The binder covers a surface of the target where strands meet a helix and several loops, and where hydrophobic side chains lie among lysines and arginines. The target is an addiction module toxin of the RelE/StbE family from the Microgenomates group, and the binder is a nanobody.

Target sequence: MSQSYQVEYLPLTEKFFKKHPANLCSQILEKVDLVARDPFAPNSNLTQLKDPISGFRLRIGDFRIIYVLDKENRRLVVVKIDHRSSVYKP

Starting nanobody: EVQLVESGGGLVQAGGSLRLSCAASGSISSIDLMGWYRQAPGKQRVVVASIDDDGDTGYSNSVKGRFTISRDNAKNTVYLQMNSLKPEDTAVYYCWLFTSDDRFYWGQGTQVTVSS

Here is the predicted structure of the unmutated complex.
């Protein structure tokens, strides 16, 4: 049985989806859905954040998706979608 | 260390109002996003409202039109003005914030009880 989580997007993420092409938005939605099907599976594009909450950063191309896992209710809550800084190239 | 301190909760009659405050203290980076969650007994934790660093807000459908979120960046404080309160709004309300260095901070919660 998969450990599928229900995906929720916070209302503020709507402004990202309204500003960007439909094919990019669909790719983001699909990749987030894939993560939600087994959020604990190994994934080289995921980084666990250092805070005391189960926060994660998922890389999708030039964008990052910040989300929180609500393990008790099996929900994956997308908090923020933003563009990776193009200026930071160490 | 960063601390989030909520205040303003309590007991109120249905139809009444409360104003929640959450102040962040300590050494803290720029705050990208602030918000409120609530959790009623035996229910899942749900988003109530959020506000970003541009001042744009988002609300759940259950509170839209009744609750107003705002922030005071000089004081690192987020507020939730709750009007037309209903017994269904009874919950522990948690503030949270997300900083530019990719950190979440979570408050300890404040109880709001709305009697019929």
């Amino acid at each position: 049985m998969s450990q599928s989580y229900q995906v929720e997007y916070l209302p503020l993420t709507e402004k990202f989806f309204k500003k960007h092409p439909a094919n990019l938005c669909s790719q983001i939605l699909e990749k987030v859905d894939l993560v939600a099907r087994d959020p604990f599976a190994p994934n080289s594009n995921l980084t666990q954040l250092k805070d005391p909450i189960s926060g994660f950063r998922l890389r999708i191309g030039d964008f990052r998706i910040i989300y929180v896992l609500d393990k008790e209710n099996r929900r994956l809550v997308v908090v923020k979608i933003d563009h990776r800084s193009s200026v930071y190239k160490p | 260390e960063v601390q989030l301190v909520e205040s303003g909760g309590g007991l109120v009659q249905a139809g009444g109002s409360l104003r929640l405050s959450c102040a962040a203290s300590g050494s803290i980076s720029s705050i990208d996003l602030m918000g409120w969650y609530r959790q009623a007994p035996g229910k899942q934790r749900v988003v109530v409202a959020s506000i970003d660093d541009d001042g744009d807000t988002g609300y759940s459908n259950s509170v839209k039109g009744r609750f107003t979120i705002s922030r005071d960046n000089a004081k690192n404080t987020v507020y939730l003005q709750m009007n037309s309160l209903k017994p269904e709004d009874t919950a522990v309300y948690y503030c949270w914030l997300f900083t530019s260095d990719d950190r979440f901070y979570w408050g300890q919660g404040t109880q709001v009880t709305v009697s019929s």

Every structure and every effect on binding described here is a computed prediction, not a measurement. Numbering runs sequentially along each chain and follows no antibody scheme. Replacements are always in the binder, and each mutant is compared with the parent sequence, meaning the best design so far.

Q: Does phenylalanine in place of Trp96 hurt binding to the target?

A: Yes, predicted binding suffers. Trp96, in CDR3, rests against target Leu10 and Val79, and the mutant cannot be docked with confidence. The smaller ring may cover this hydrophobic pair less well.

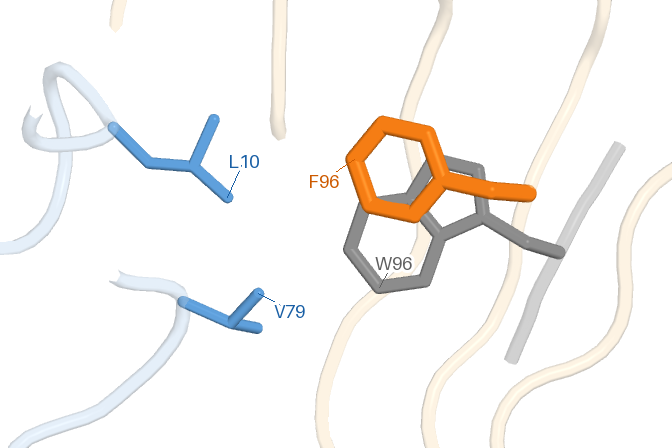
Phenylalanine in place of Trp96 near target Leu10 and Val79, with the old side chain gray, the new one orange and target residues blue. These views use one predicted model apiece and draw its polar contacts as dashes; a bond that most other predictions lack is treated as absent in the text.

Q: Do glutamate in place of Asp32 and valine in place of Leu33 leave binding better or worse?

A: Better, as modelled, and this becomes the parent sequence. In CDR1, the longer Glu32 keeps the salt bridge to target Lys80, lies against that lysine and also reaches target Arg64, despite approaching the like-charged target Asp82. Val33 trades contact with target Leu12 and Val79 for Lys80. Either replacement could be responsible.

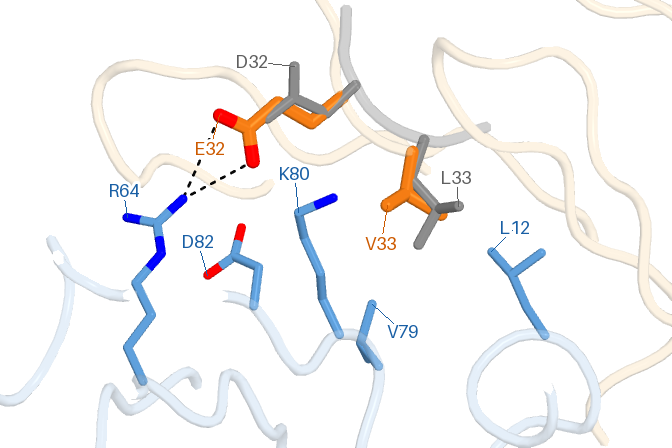
Glu32 and Val33 with target Leu12, Arg64, Val79, Lys80 and Asp82.

Q: With glutamate in place of Asp102, how does the binder compare with the parent sequence?

A: It is predicted to bind better, and Glu102 is carried forward. Both acids at this CDR3 position touch target Leu49 and form salt bridges with target Arg57 and Arg64. Glutamate also packs against Arg57, so its extra methylene probably improves the fit.

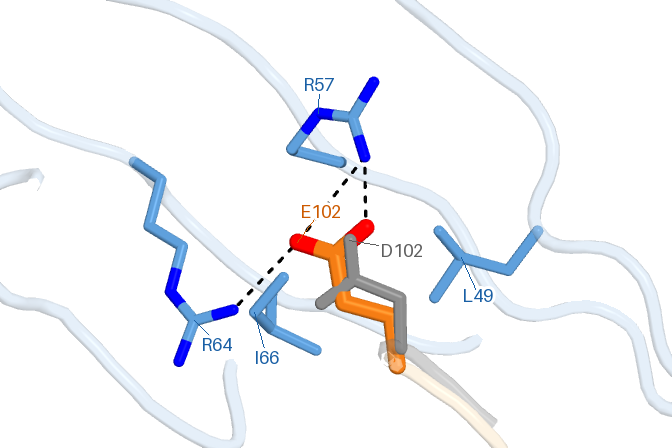
Glu102 with target Leu49, Arg57, Arg64 and Ile66.

Q: Is aspartate in place of Trp96 harmful?

A: Yes, predicted binding is far worse. Aspartate keeps no lasting contact with the target, and binder Asp56 stops packing against target Lys15. Together with the phenylalanine result, this suggests that target Leu10 and Val79 need a large, mostly nonpolar partner.

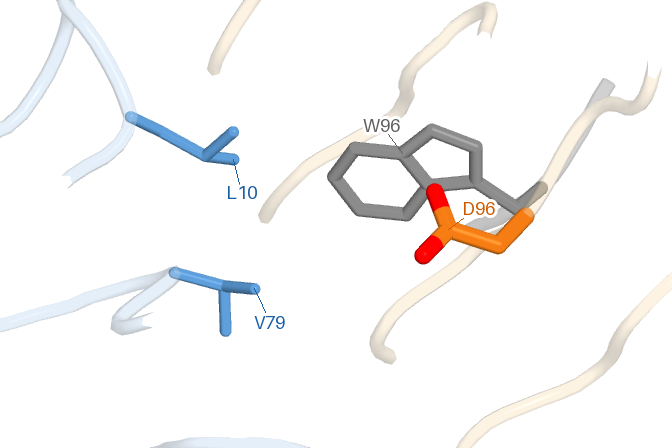
Aspartate in place of Trp96, with target Leu10 and Val79.

Q: Is binding better or worse with methionine in place of Tyr59, tyrosine in place of Phe98 and histidine in place of Phe104?

A: Far worse in the prediction, with no reliable pose. CDR2's Tyr59 only grazes target Pro11, but in CDR3, Phe98 lies against target Ile66 and Lys80, and Phe104 against target Leu49, Gly55, Ile66, Val68 and Val79. More polar rings may suit this greasy patch poorly, though no one replacement can be blamed.

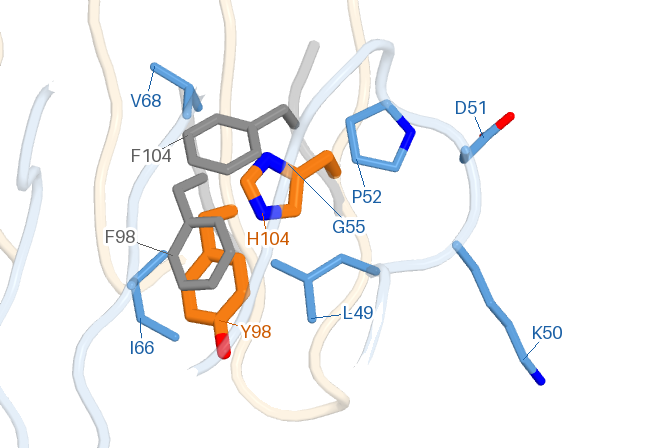
His104 and Tyr98 with target residues including Leu49, Gly55, Ile66 and Val68.

Q: How does the binder fare with phenylalanine in place of Tyr59 and valine in place of Phe98?

A: It is expected to bind far worse, again without a dependable pose. Valine may be too short to reach target Ile66 and Lys80 as Phe98 does. That seems likelier than harm from removing a peripheral hydroxyl at position 59, but the two are not separated.

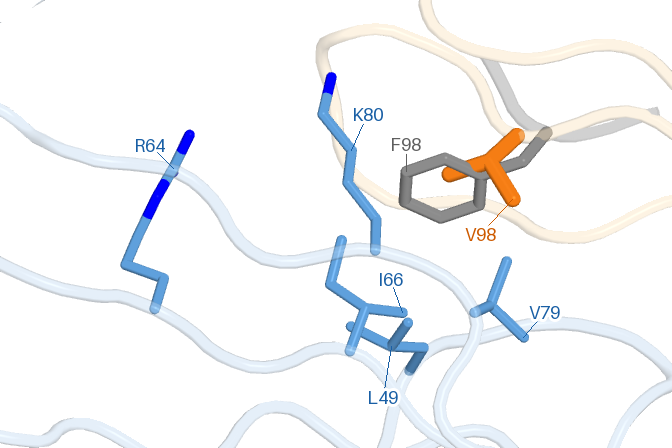
Valine in place of Phe98, with target Arg64, Ile66, Val79 and Lys80.

Q: Does leucine in place of Ile51 cost any binding?

A: No, it is essentially neutral in the model. Either side chain at this CDR2 position merely brushes target Leu12, and Ile51 stays.

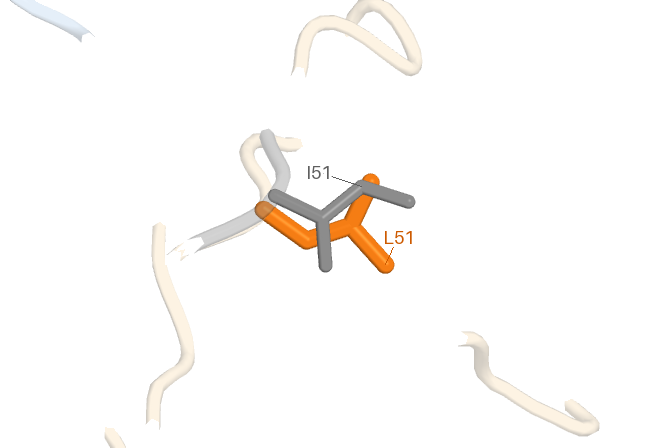
Leucine in place of Ile51, with no target residue close enough to draw.

Q: Do alanine in place of Met34, glutamate in place of Asp53 and tyrosine in place of Asp56 strengthen or weaken binding?

A: They strengthen predicted binding, and all three join the parent sequence. In CDR2, Glu53 forms a salt bridge with target Lys80 that the shorter aspartate lacks. Tyr56 gives up a salt bridge to target Lys15 but lies against both that lysine and target Leu12. Binder Gln44 also gains a hydrogen bond to target Asn73, while CDR1 position 34 has no steady contact before or after. The gain belongs to the set.

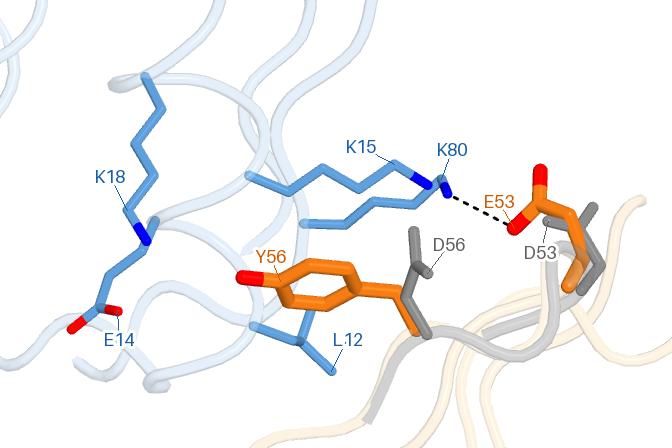
Tyr56 and Glu53 with target Leu12, Lys15 and Lys80.

Q: What follows from arginine in place of Ser50, tyrosine in place of Ile51 and glutamate in place of Asp54?

A: Predicted binding is far worse, and the pose becomes uncertain. Within CDR2, Ser50 sits against target Leu12, Ile51 hardly meets it, and Asp54 pairs with target Lys15. Larger side chains may crowd this edge of the helix, but their individual effects are unknown.

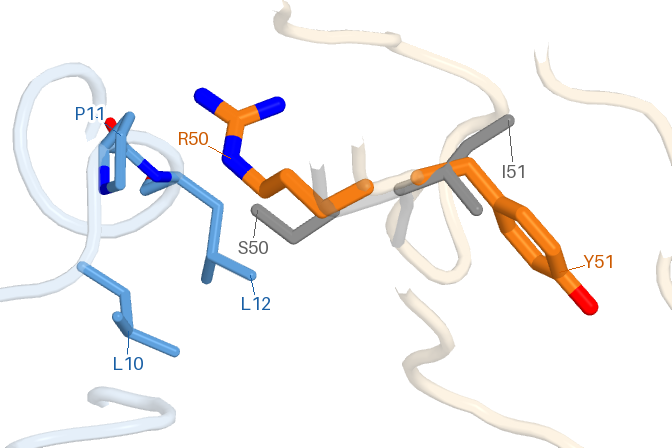
Arg50 and Tyr51 with target Leu10, Pro11 and Leu12.

Q: Does leucine in place of Val33 hurt binding?

A: Yes, modelled binding drops, so Val33 stays. Leucine contacts target Val79 instead of Lys80. Binder Ser50 loses target Leu12, and binder Gln44 loses its hydrogen bond to target Asn73 while gaining contact with target Arg75. Leucine's shape may nudge the whole binder.

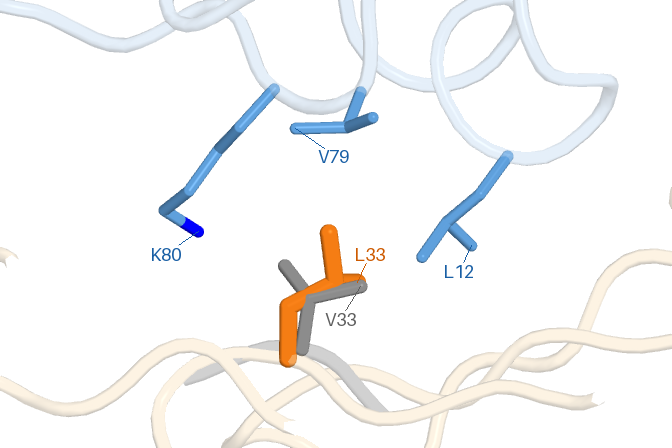
Leucine in place of Val33, with target Leu12, Val79 and Lys80.

Q: Is binding better or worse with glycine in place of Ser29?

A: Neither; predicted binding looks about equal. This CDR1 position has no steady hold on the target with either residue, and Ser29 remains.

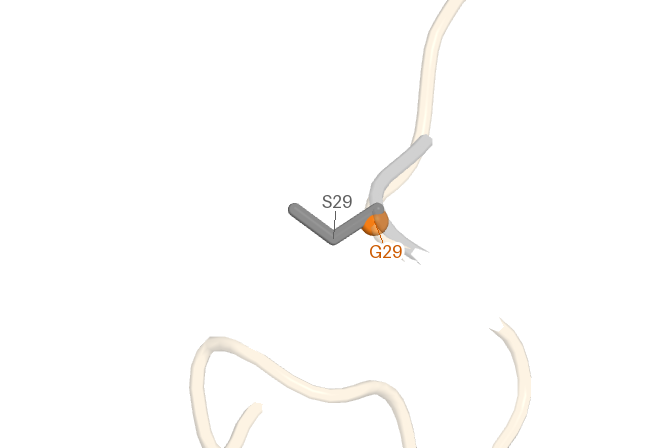
Glycine in place of Ser29, with no target residue near enough to show.

Q: How do isoleucine in place of Val33 and aspartate in place of Tyr56 compare with the parent sequence?

A: The mutant is predicted to bind comparably and is not kept. Ile33 touches target Leu12 and Val79 instead of Lys80, while Asp56 gives up target Leu12 and restores the salt bridge to target Lys15. Binder Ser50 loses Leu12, and binder Phe98 loses Lys80. The effects may cancel, or isoleucine, branched near the backbone like valine, may fit where leucine does not.

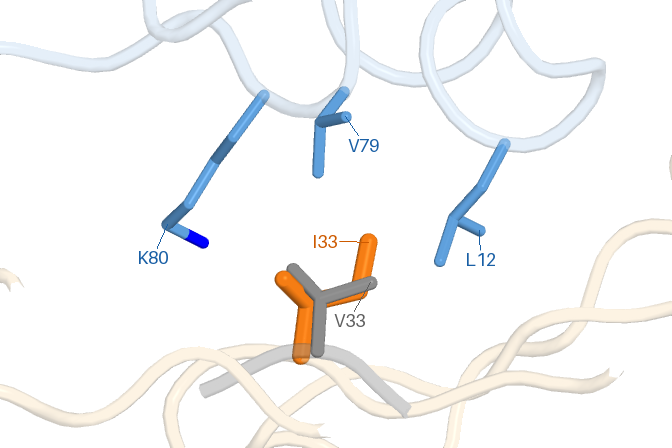
Isoleucine in place of Val33, with target Leu12, Val79 and Lys80.

Q: Do arginine in place of Ser50 and tryptophan in place of Asp54 damage binding?

A: Yes, severely in the prediction, with no trustworthy pose. Tryptophan cannot keep Asp54's salt bridge to target Lys15, and arginine brings bulk and positive charge beside target Leu12. Both Arg50 mutants fare badly, but both also alter Asp54, so the cause stays open.

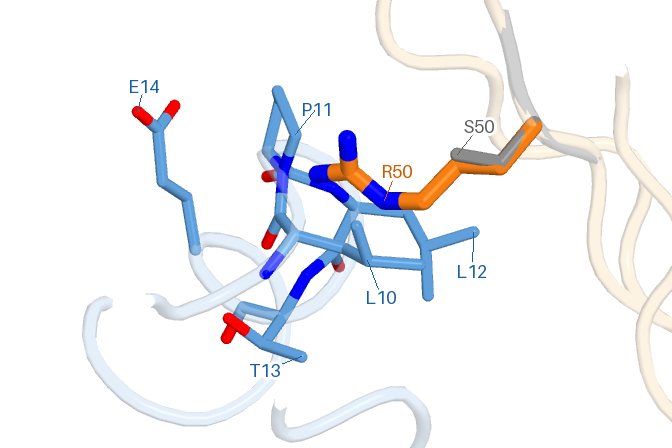
Arginine in place of Ser50, laid onto the parent's pose, with target Leu10, Pro11, Leu12, Thr13 and Glu14.

Q: Do glutamate in place of Ser50 and leucine in place of Phe104 leave binding better or worse?

A: Worse, as computed. Glu50 touches target Leu10, Pro11 and Leu12 and hydrogen-bonds to the Leu12 backbone. Leu104, however, leaves target Gly55, Ile66, Val68 and Val79 for target Ile53, where it packs and makes a backbone hydrogen bond. Binder Arg103 meets the like-charged target Lys50, and binder Tyr56 loses target Leu12. The new contacts apparently do not repay the losses.

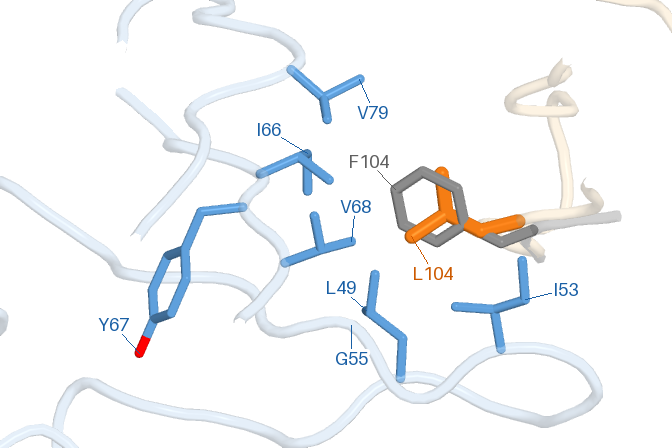
Leucine in place of Phe104, with target Ile53, Gly55, Ile66, Val68 and Val79.

Q: With phenylalanine in place of Tyr105, how does binding compare?

A: It is predicted to be much the same, and Tyr105 stays. Neither ring at this CDR3 position steadily engages the target.

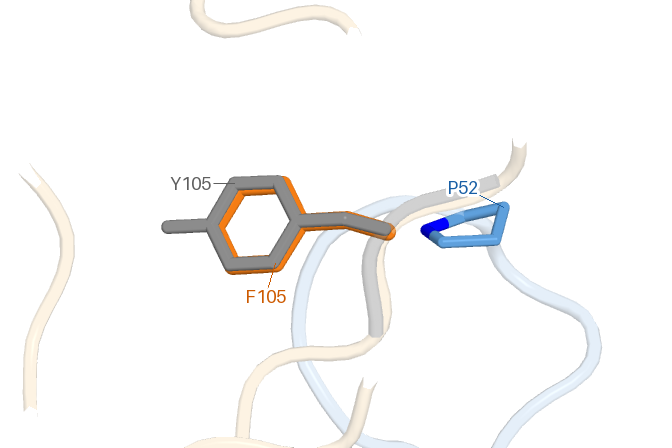
Phenylalanine in place of Tyr105, with target Pro52.

Q: Does leucine in place of Phe104, on its own, hurt binding?

A: Yes, predicted binding suffers. Leucine only skims target Leu49, Pro52, Ile53, Gly55 and Val68. Binder Phe98 gains contact with target Arg64, but binder Gln44 loses its hydrogen bond to target Asn73. Being hydrophobic is apparently not enough: this patch seems to need phenylalanine's broad ring.

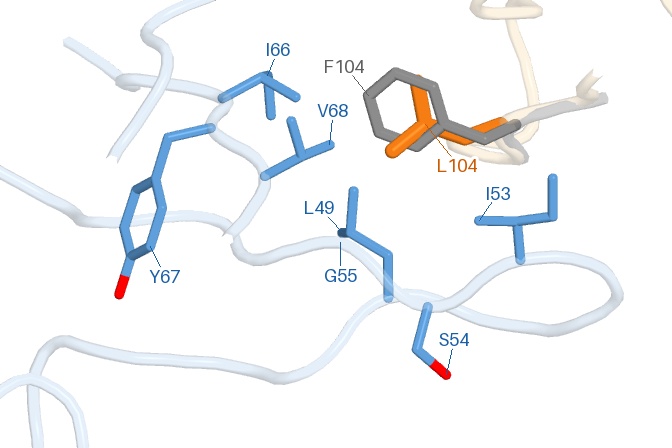
Leucine alone in place of Phe104, with target Leu49, Ile53, Gly55, Ile66 and Val68.

Q: Is binding better or worse with leucine in place of Tyr59?

A: Neither, according to the model, so it is not adopted. Leucine, like tyrosine, makes only glancing contact with target Pro11.

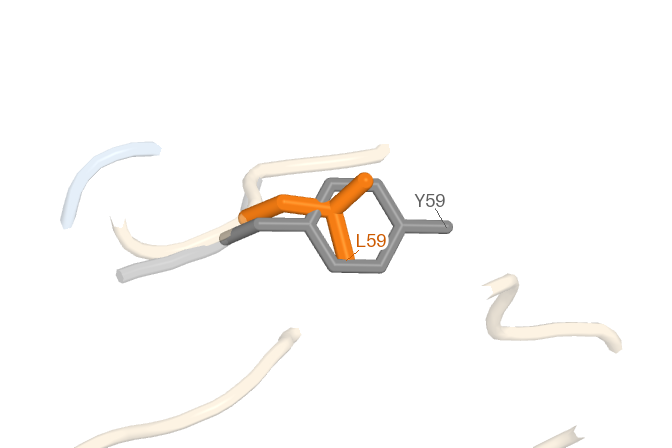
Leucine in place of Tyr59, with no target residue close enough to draw.

Q: How does the binder compare with serine in place of Tyr59?

A: It is expected to bind comparably, and Tyr59 remains. Even small, polar serine keeps the faint contact with target Pro11. This tolerance suggests that the earlier losses involving position 59 came from the accompanying phenylalanine replacements in CDR3.

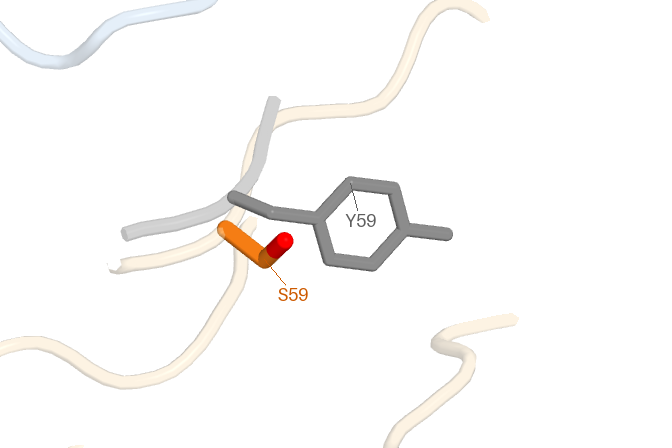
Serine in place of Tyr59, with no target residue near enough to show.

Q: Does glutamine in place of Glu53 harm binding?

A: No, the predicted effect is essentially neutral, and Glu53 stays. A hydrogen bond to target Lys80 replaces the salt bridge, so the charge here appears dispensable.

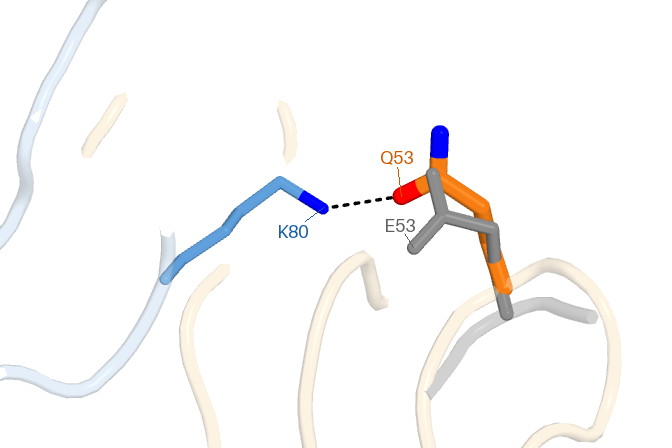
Glutamine in place of Glu53, with target Lys80.

The best design overall carries Glu32, Val33, Ala34, Glu53, Tyr56 and Glu102. It has a confidently modelled interface and is predicted to bind far better than the starting nanobody.

Final sequence: EVQLVESGGGLVQAGGSLRLSCAASGSISSIEVAGWYRQAPGKQRVVVASIDEDGYTGYSNSVKGRFTISRDNAKNTVYLQMNSLKPEDTAVYYCWLFTSDERFYWGQGTQVTVSS

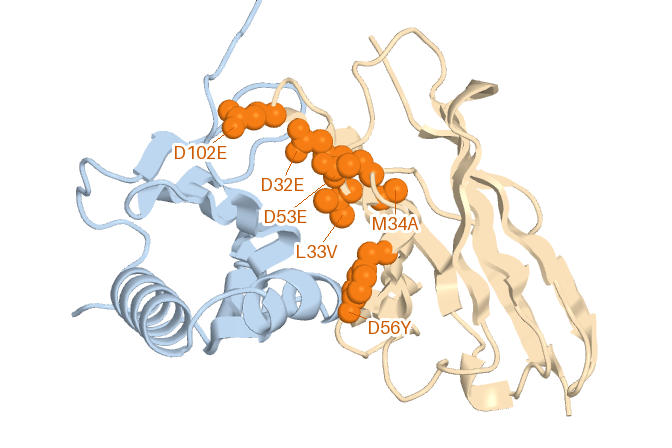
The final complex, with the target pale blue, the binder pale orange and side chains that differ from the start as orange spheres.

The predictions favor a binder with large aromatic side chains on this target's hydrophobic center: Trp96 on target Leu10 and Val79, Phe104 on target Gly55, Ile66, Val68 and Val79, and, on less direct evidence, Phe98 on target Ile66 and Lys80. Around that center they favor acids long enough to reach the target's positive charges, most clearly Glu102 at target Arg57 and Arg64, and probably Glu32 at target Arg64 and Lys80. Valine is preferred to leucine at binder position 33, while position 53 accepts glutamate or glutamine. Binder positions 29, 59 and 105 tolerate the single replacements tried.

The predictions argue against shrinking the central aromatics or making them more polar. Less certainly, they also argue against arginine at binder position 50, beside target Leu12, and against disturbing binder Asp54's pairing with target Lys15.